Student: What is the starting design, and how does it sit on its target?

Tutor: It is a nanobody against a peptidoglycan-binding domain-containing protein from Streptomyces. Every pose and outcome here is computed, and none is measured.

The target: MSGPAAPAAAPSSASSTSASATGSTPQATSWRTSDTLRSGDSGPEVTELQQRLAEASLYTGPMDGTYSESVEDAVRAFQRDRHVRGDPRGAYGPNTRRALESETQEP

The starting nanobody: QVQLQESGGGLVQPGGSLRLSCAASGDISSASSTGWYRQSPGKQRELVATILRSGDTLHVYSVKGRFTISRENAKNAWYLQMNSLKPEDTGVYYCHAFFGLGRGSWGQGTQVTVSS

This is the structural model for those sequences.
Amino acid sequence: MSGPAAPAAAPSSASSTSASATGSTPQATSWRTSDTLRSGDSGPEVTELQQRLAEASLYTGPMDGTYSESVEDAVRAFQRDRHVRGDPRGAYGPNTRRALESETQEP
Amino acid sequence: QVQLQESGGGLVQPGGSLRLSCAASGDISSASSTGWYRQSPGKQRELVATILRSGDTLHVYSVKGRFTISRENAKNAWYLQMNSLKPEDTGVYYCHAFFGLGRGSWGQGTQVTVSS
């Protein structure tokens, strides 16, 4: 019958809510790309940014995945030095990412 | 490839000053970042200050207001003026130049000792 389908259609039901957050989509990894990173952000994309800035001699803080004031200062200096346009100053947008990745190695 | 040599290190009392120089064997005008790192005993090497080709500077928080970095492309050199030195500034200071992907150069290091 269709009764079992109703619980499956209910990722919102009690049993399906306990399972729905984990299995299917968290491992898609599509979330780590395209976002502009800025002060207050955290995650593995910020860790990569910190590593690339360190390679460029712009950052020495912890590789903790936190977009700190030191990260923001480094990004701002990079943008000014490389004449990067189109991103907010101090934010790691697509134009800044393209420029930094072109001169640094993937960590 | 560019070779780097530091000079100006030594022993100084707290509150004193030193001026470090980095001399490069070749043209540094294309180096996007030229800077100074230091390594204290038992710690990892850390960036102290960097000066970009644009003239922009970055200093680690602990040295802001006390250290000044400058760069002379025509002399293939850059400098670290260190004022108000503290015992915690003791370490081996290295100059470094970054020329882009896979192209960085390090000096051999110069000892700075600030003894009370």

Numbering runs sequentially along each chain, without an antibody scheme. The nanobody's CDR2 lies against the target helix bearing Ala77, Arg80 and Asp81, while CDR3 meets target Glu55, Ala56 and Glu103. CDR1 reaches target Ala56 and Arg82, and framework residues Tyr37 and Leu47 engage the target loop from Ser57 to Thr60.

Student: What comes of Ser33Thr in CDR1 with Leu101Lys in CDR3?

Tutor: The pair is favored by the calculation and becomes the parent, the design that further swaps build on. Thr33 keeps the hydrogen bond to the target's Ala56 backbone and adds packing on target Leu58. Lys101 keeps the backbone bond to target Glu103 and extends its packing to Thr104 and Gln105. Either swap could be responsible.

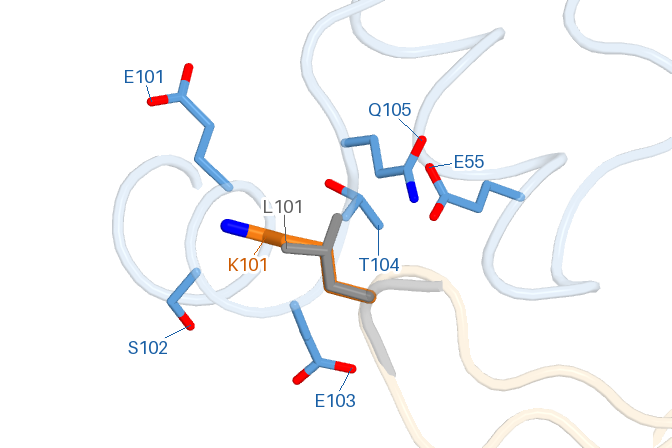
Leu101Lys near target Glu103, Thr104 and Gln105, with the old binder laid onto the new pose, the old side chain gray, the new orange and target residues blue. The close-ups each come from a single predicted structure, whose polar contacts are dashed; the text counts only contacts that most of the models share.

Student: And Arg53Lys with Leu58Gln, both in CDR2?

Tutor: That design comes out far behind in the prediction, with no reliable pose. In the parent, Arg53 forms a salt bridge with target Asp81, and binder Leu58 rests on target Leu58, Asp73, Ala74 and Ala77. Polar glutamine may suit that largely hydrophobic patch poorly, though the swaps aren't separated.

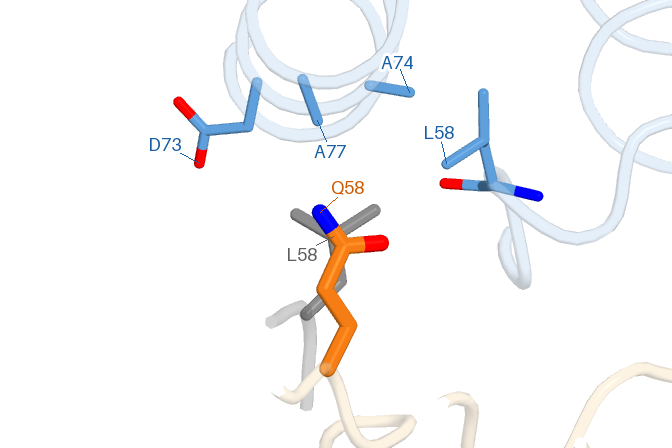
Binder Leu58Gln beside target Leu58, Asp73, Ala74 and Ala77.

Student: What about Thr34Asn in CDR1?

Tutor: It is expected to enhance affinity and is carried forward. Neither residue holds a lasting contact with the target, but binder Tyr37, Leu47 and Thr50 now pack on target Ser57. The effect may be indirect, through how the nanobody settles.

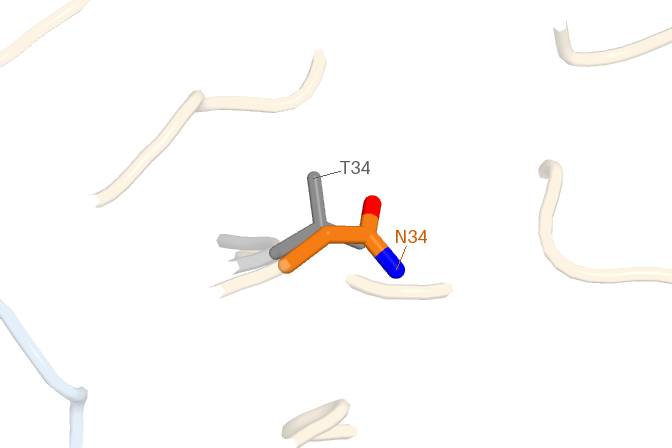
Thr34Asn, with no target residue close enough to draw.

Student: How does Ser32Phe, in the same loop, fare?

Tutor: The prediction is essentially unchanged, so the parent stays. Ser32 only grazes target Arg82 and Glu103, whereas the ring lies against both. The extra contact brings no evident gain.

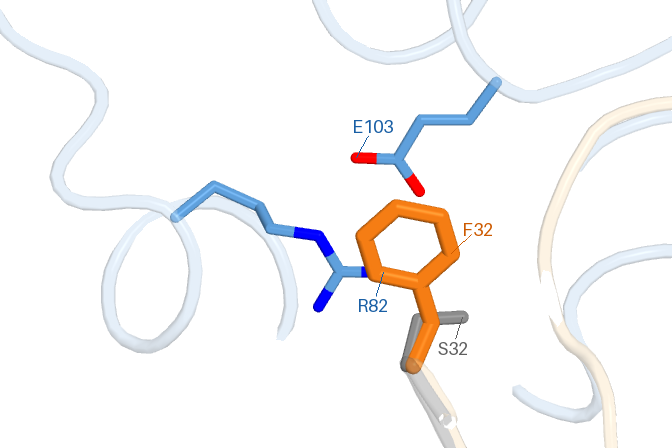
Ser32Phe beside target Arg82 and Glu103.

Student: And Leu52Val in CDR2?

Tutor: The calculation strongly disfavors it. Leu52 touches target Leu58, Ala77 and Asp81; valine keeps only Asp81, and binder Ser54 also loses its packing there. Valine is probably too short to reach the hydrophobic patch.

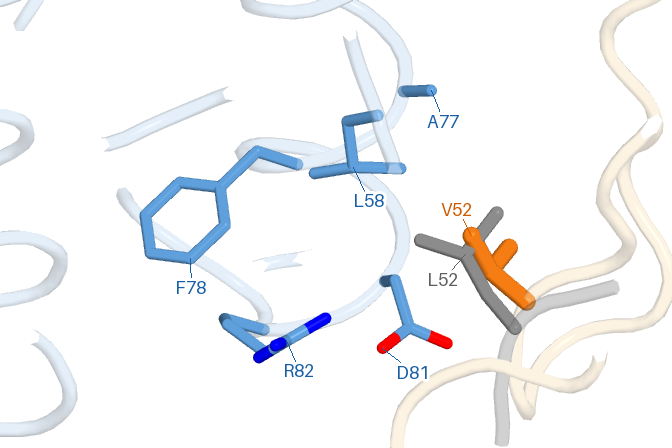
Leu52Val among target Leu58, Ala77, Phe78, Asp81 and Arg82.

Student: What of Leu52Ala with Gly100Asn in CDR3?

Tutor: This design falls far behind, and no dependable pose emerges. Alanine offers even less reach than valine. However, Gly100, which just brushes target Glu103, may allow a loop shape that asparagine hinders, so either could contribute.

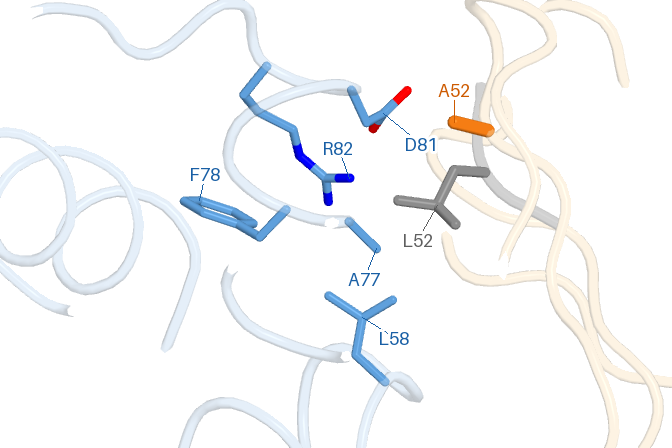
Leu52Ala among target Leu58, Ala77, Phe78, Asp81 and Arg82.

Student: What does Arg53Tyr do in CDR2?

Tutor: It comes out ahead in the prediction and joins the parent. The backbone hydrogen bond to target Asp81 survives, while a positive charge close to target Arg82 disappears. Relief of that repulsion is a plausible reason. Binder Lys101 also gains contact with target Ser102.

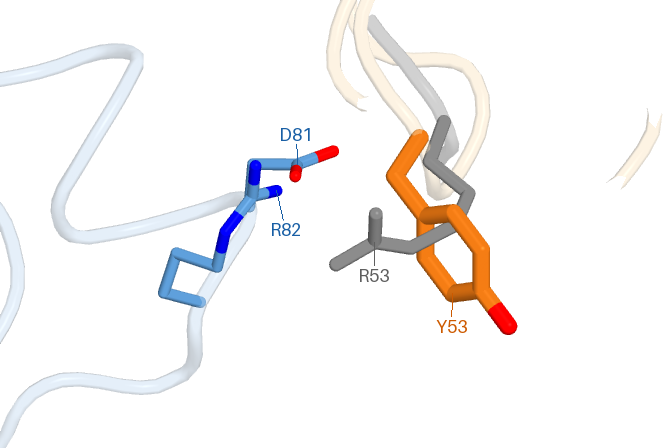
Arg53Tyr beside target Asp81 and Arg82.

Student: And Ser32Asp?

Tutor: It is expected to reduce affinity sharply. In this parent, Ser32 hydrogen-bonds to target Arg82 and Glu103. Aspartate forms a salt bridge with Arg82 but puts negative charge near Glu103, and binder Lys101 loses target Ser102. The repulsion may outweigh the bridge.

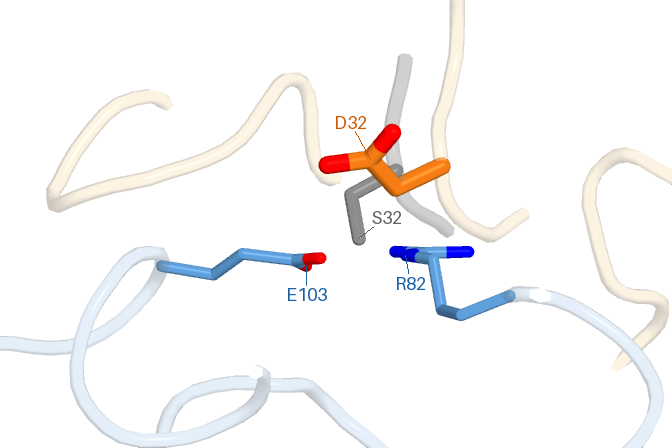
Ser32Asp beside target Arg82 and Glu103.

Student: How about Tyr53Arg with Phe98Pro in CDR3?

Tutor: The pair is heavily disfavored by the calculation, which finds no trustworthy pose. Earlier designs docked with Arg53, so suspicion falls more on proline. It removes the ring resting on target Glu55 and Ala56 and constrains the backbone.

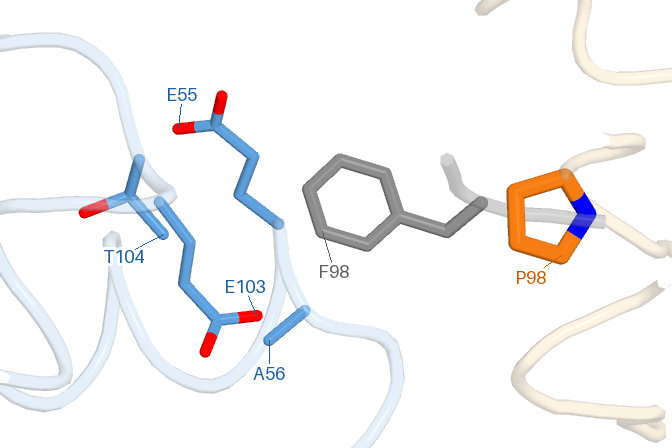
Phe98Pro near target Glu55, Ala56, Glu103 and Thr104.

Student: And Leu52Phe with Asp56Glu, both in CDR2?

Tutor: They come out about level with the parent and aren't kept. Phe52 retains leucine's contacts and adds target Phe78. Asp56 lies against target Arg80, close to the like-charged Asp81; Glu56 touches both and forms a salt bridge with Arg80. But binder Ser32 and Tyr53 lose their hydrogen bonds to the target, so gains and losses may cancel.

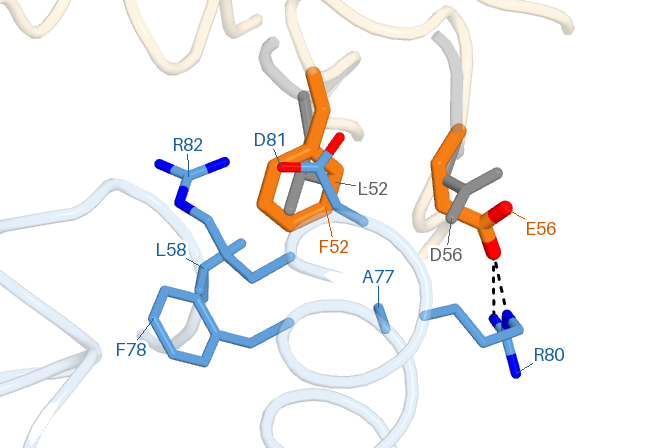
Leu52Phe and Asp56Glu near target Leu58, Phe78, Arg80 and Asp81, with the old binder laid onto the new pose.

Student: What about Phe98Leu on its own?

Tutor: Predicted affinity drops steeply, and the pose becomes uncertain. Leucine is still hydrophobic, so the surface at target Glu55 and Ala56 seems to need the size or flatness of phenylalanine.

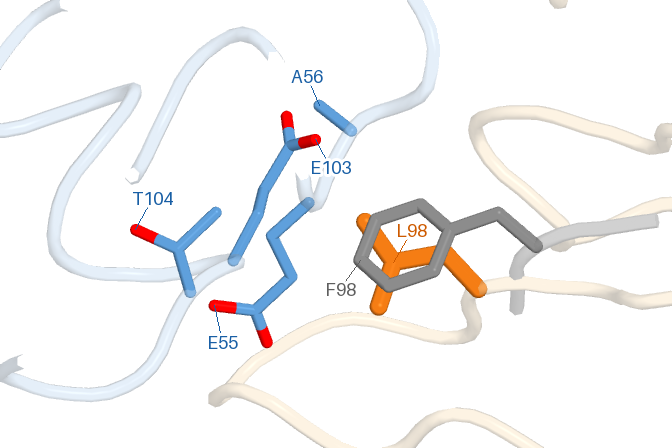
Phe98Leu near target Glu55, Ala56, Glu103 and Thr104.

Student: And Thr50His in CDR2?

Tutor: It lands far behind in the prediction, without a credible pose. Thr50 hydrogen-bonds to the backbone of target Ser57. A bulkier ring probably cannot make that bond in the same space.

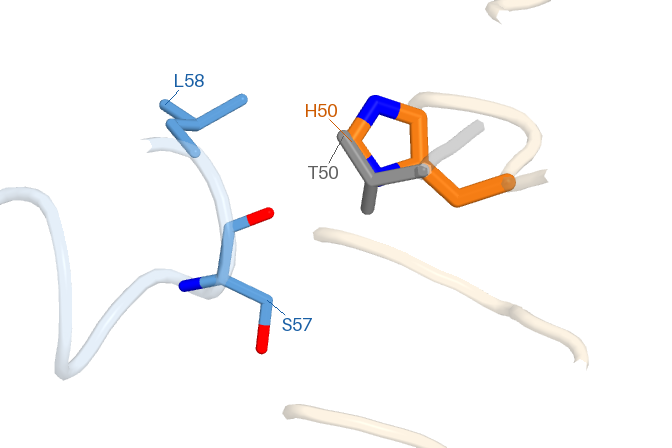
Thr50His beside target Ser57 and Leu58.

Student: What happens with Gly102His in CDR3?

Tutor: The calculation disfavors it by a wide margin. Glycine's backbone bonds to target Glu55. Histidine gives that up to pack on and hydrogen-bond with target Gln105, and binder Asp56 loses contact with target Arg80. A side chain here may displace the loop.

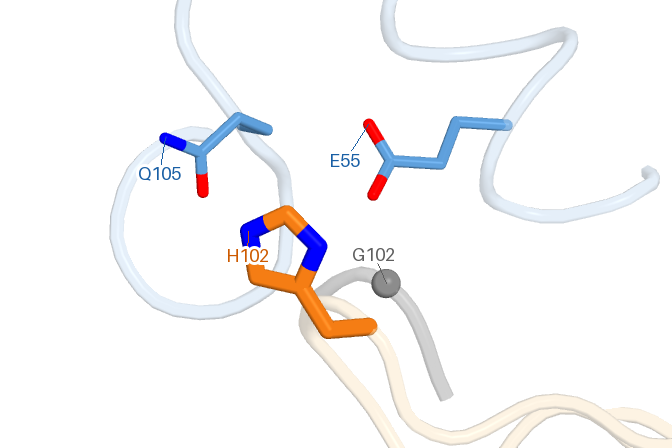
Gly102His near target Glu55 and Gln105.

Student: And Ser32Asn with Leu52Tyr?

Tutor: Together they are expected to reduce affinity greatly, and no placement is convincing. Ser32's bonds to target Arg82 and Glu103 are at stake, as is Leu52's packing. Phenylalanine fitted at 52, so tyrosine's hydroxyl may be unwelcome there, but Asn32 could also be the cause.

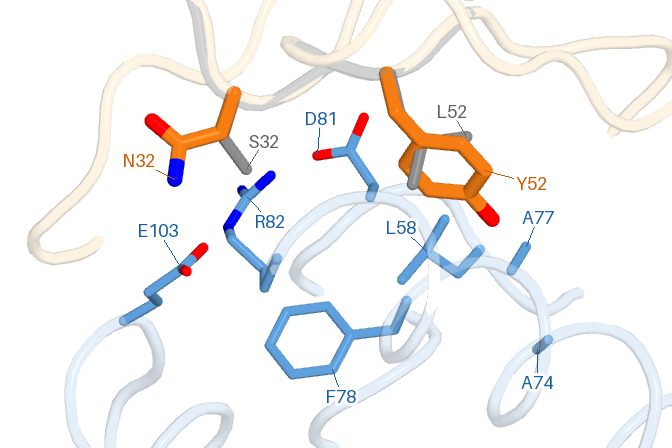
Leu52Tyr and Ser32Asn near target Leu58, Phe78, Arg82 and Glu103, with the variant laid onto the earlier design's pose.

Student: How do Thr50Glu and Phe98His fare?

Tutor: They trail the parent badly in the prediction and yield no reliable pose. Glutamate replaces the small hydroxyl bonded to target Ser57, and histidine puts a smaller, polar ring where phenylalanine meets target Glu55 and Ala56. Either might be enough.

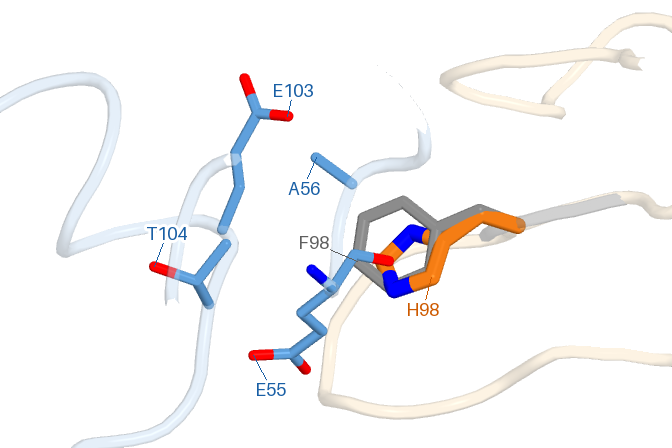
Phe98His near target Glu55, Ala56, Glu103 and Thr104, with the variant laid onto the earlier design's pose.

Student: And Leu52Asn with Phe98Ala?

Tutor: This pair is strongly disfavored by the calculation, with the docking left unresolved. It removes the hydrophobic side chains facing target Leu58 and Ala56. Both positions proved sensitive to single swaps, so both may contribute.

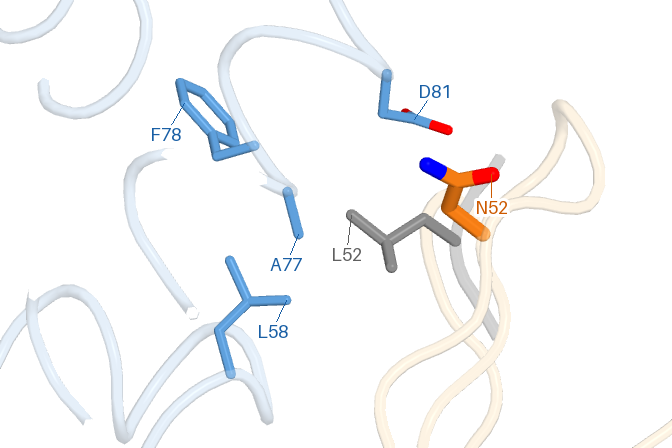
Leu52Asn near target Leu58, Ala77, Phe78 and Asp81, with the variant laid onto the earlier design's pose.

Student: What about Lys101Gly?

Tutor: A large loss of affinity is predicted. The backbone bond to target Glu103 remains, but the packing from Ser102 to Gln105 vanishes. Binder Ser32 also loses its bond to target Arg82, and Asp56 its contact with Arg80. A long side chain here appears to steady the wider interface.

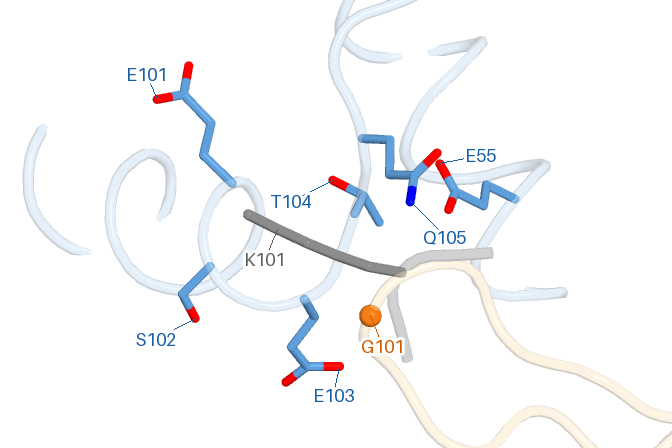
Lys101Gly near target Ser102, Glu103, Thr104 and Gln105.

Student: And Ser32Phe with Asp56Ser?

Tutor: That design comes out ahead in the prediction and is kept. Phe32 trades serine's hydrogen bonds for packing on target Glu103. Ser56 gives up contact with target Arg80 but removes the negative charge beside Asp81, bonding to it through both backbone and side chain. Phe32 alone made little difference in an earlier parent, which hints at Ser56, but that swap is never tried alone.

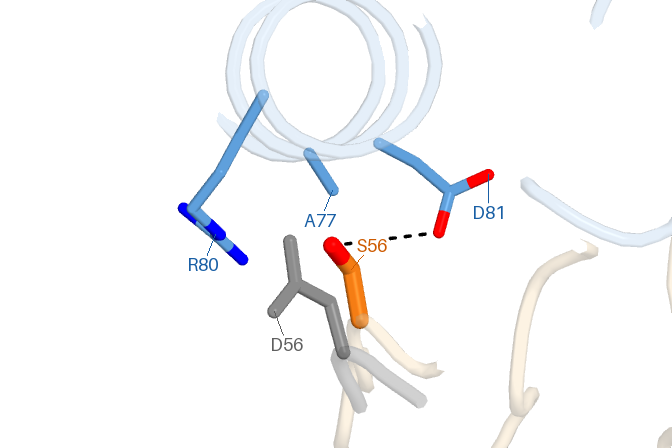
Asp56Ser near target Ala77, Arg80 and Asp81.

Student: Which design is best overall?

Tutor: That last one, carrying Ser32Phe, Ser33Thr, Thr34Asn, Arg53Tyr, Asp56Ser and Leu101Lys. It comes out far ahead of the start in the prediction, with a confidently modelled interface.

Its sequence: QVQLQESGGGLVQPGGSLRLSCAASGDISSAFTNGWYRQSPGKQRELVATILYSGSTLHVYSVKGRFTISRENAKNAWYLQMNSLKPEDTGVYYCHAFFGKGRGSWGQGTQVTVSS

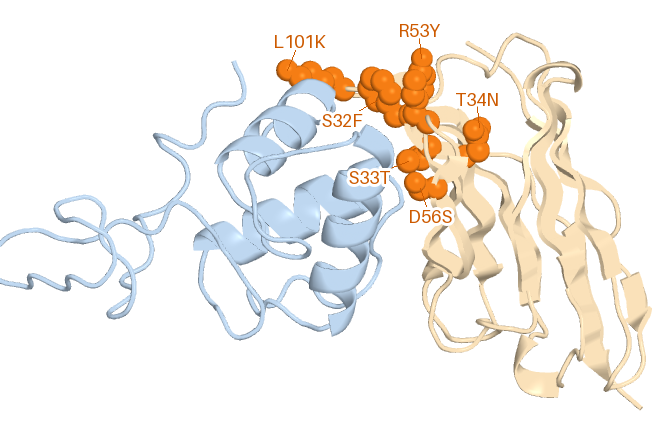
The final complex, with the target pale blue, the binder pale orange and side chains that differ from the start as orange spheres.

Student: So what does this target want from a binder?

Tutor: The predictions favor hydrophobic side chains at binder 52 and 58 against the patch around target Leu58. Leucine serves at both, and phenylalanine may be tolerated at 52. In CDR3, they favor Phe98 over target Glu55 and Ala56, a long side chain such as lysine at 101, and glycine at 102.

Around these, they favor uncharged hydrogen bonding: binder Thr33 to target Ala56, binder Tyr37, Thr50 and His96 to target Ser57, and the binder stretch from Tyr53 to Ser56 around target Asp81. Asn34 seems to help indirectly.

They argue against shrinking 52, 98 or 101, adding bulk at 50 or 102, and placing like charges near target Arg82, Glu103 and probably Asp81, even when a salt bridge is also on offer.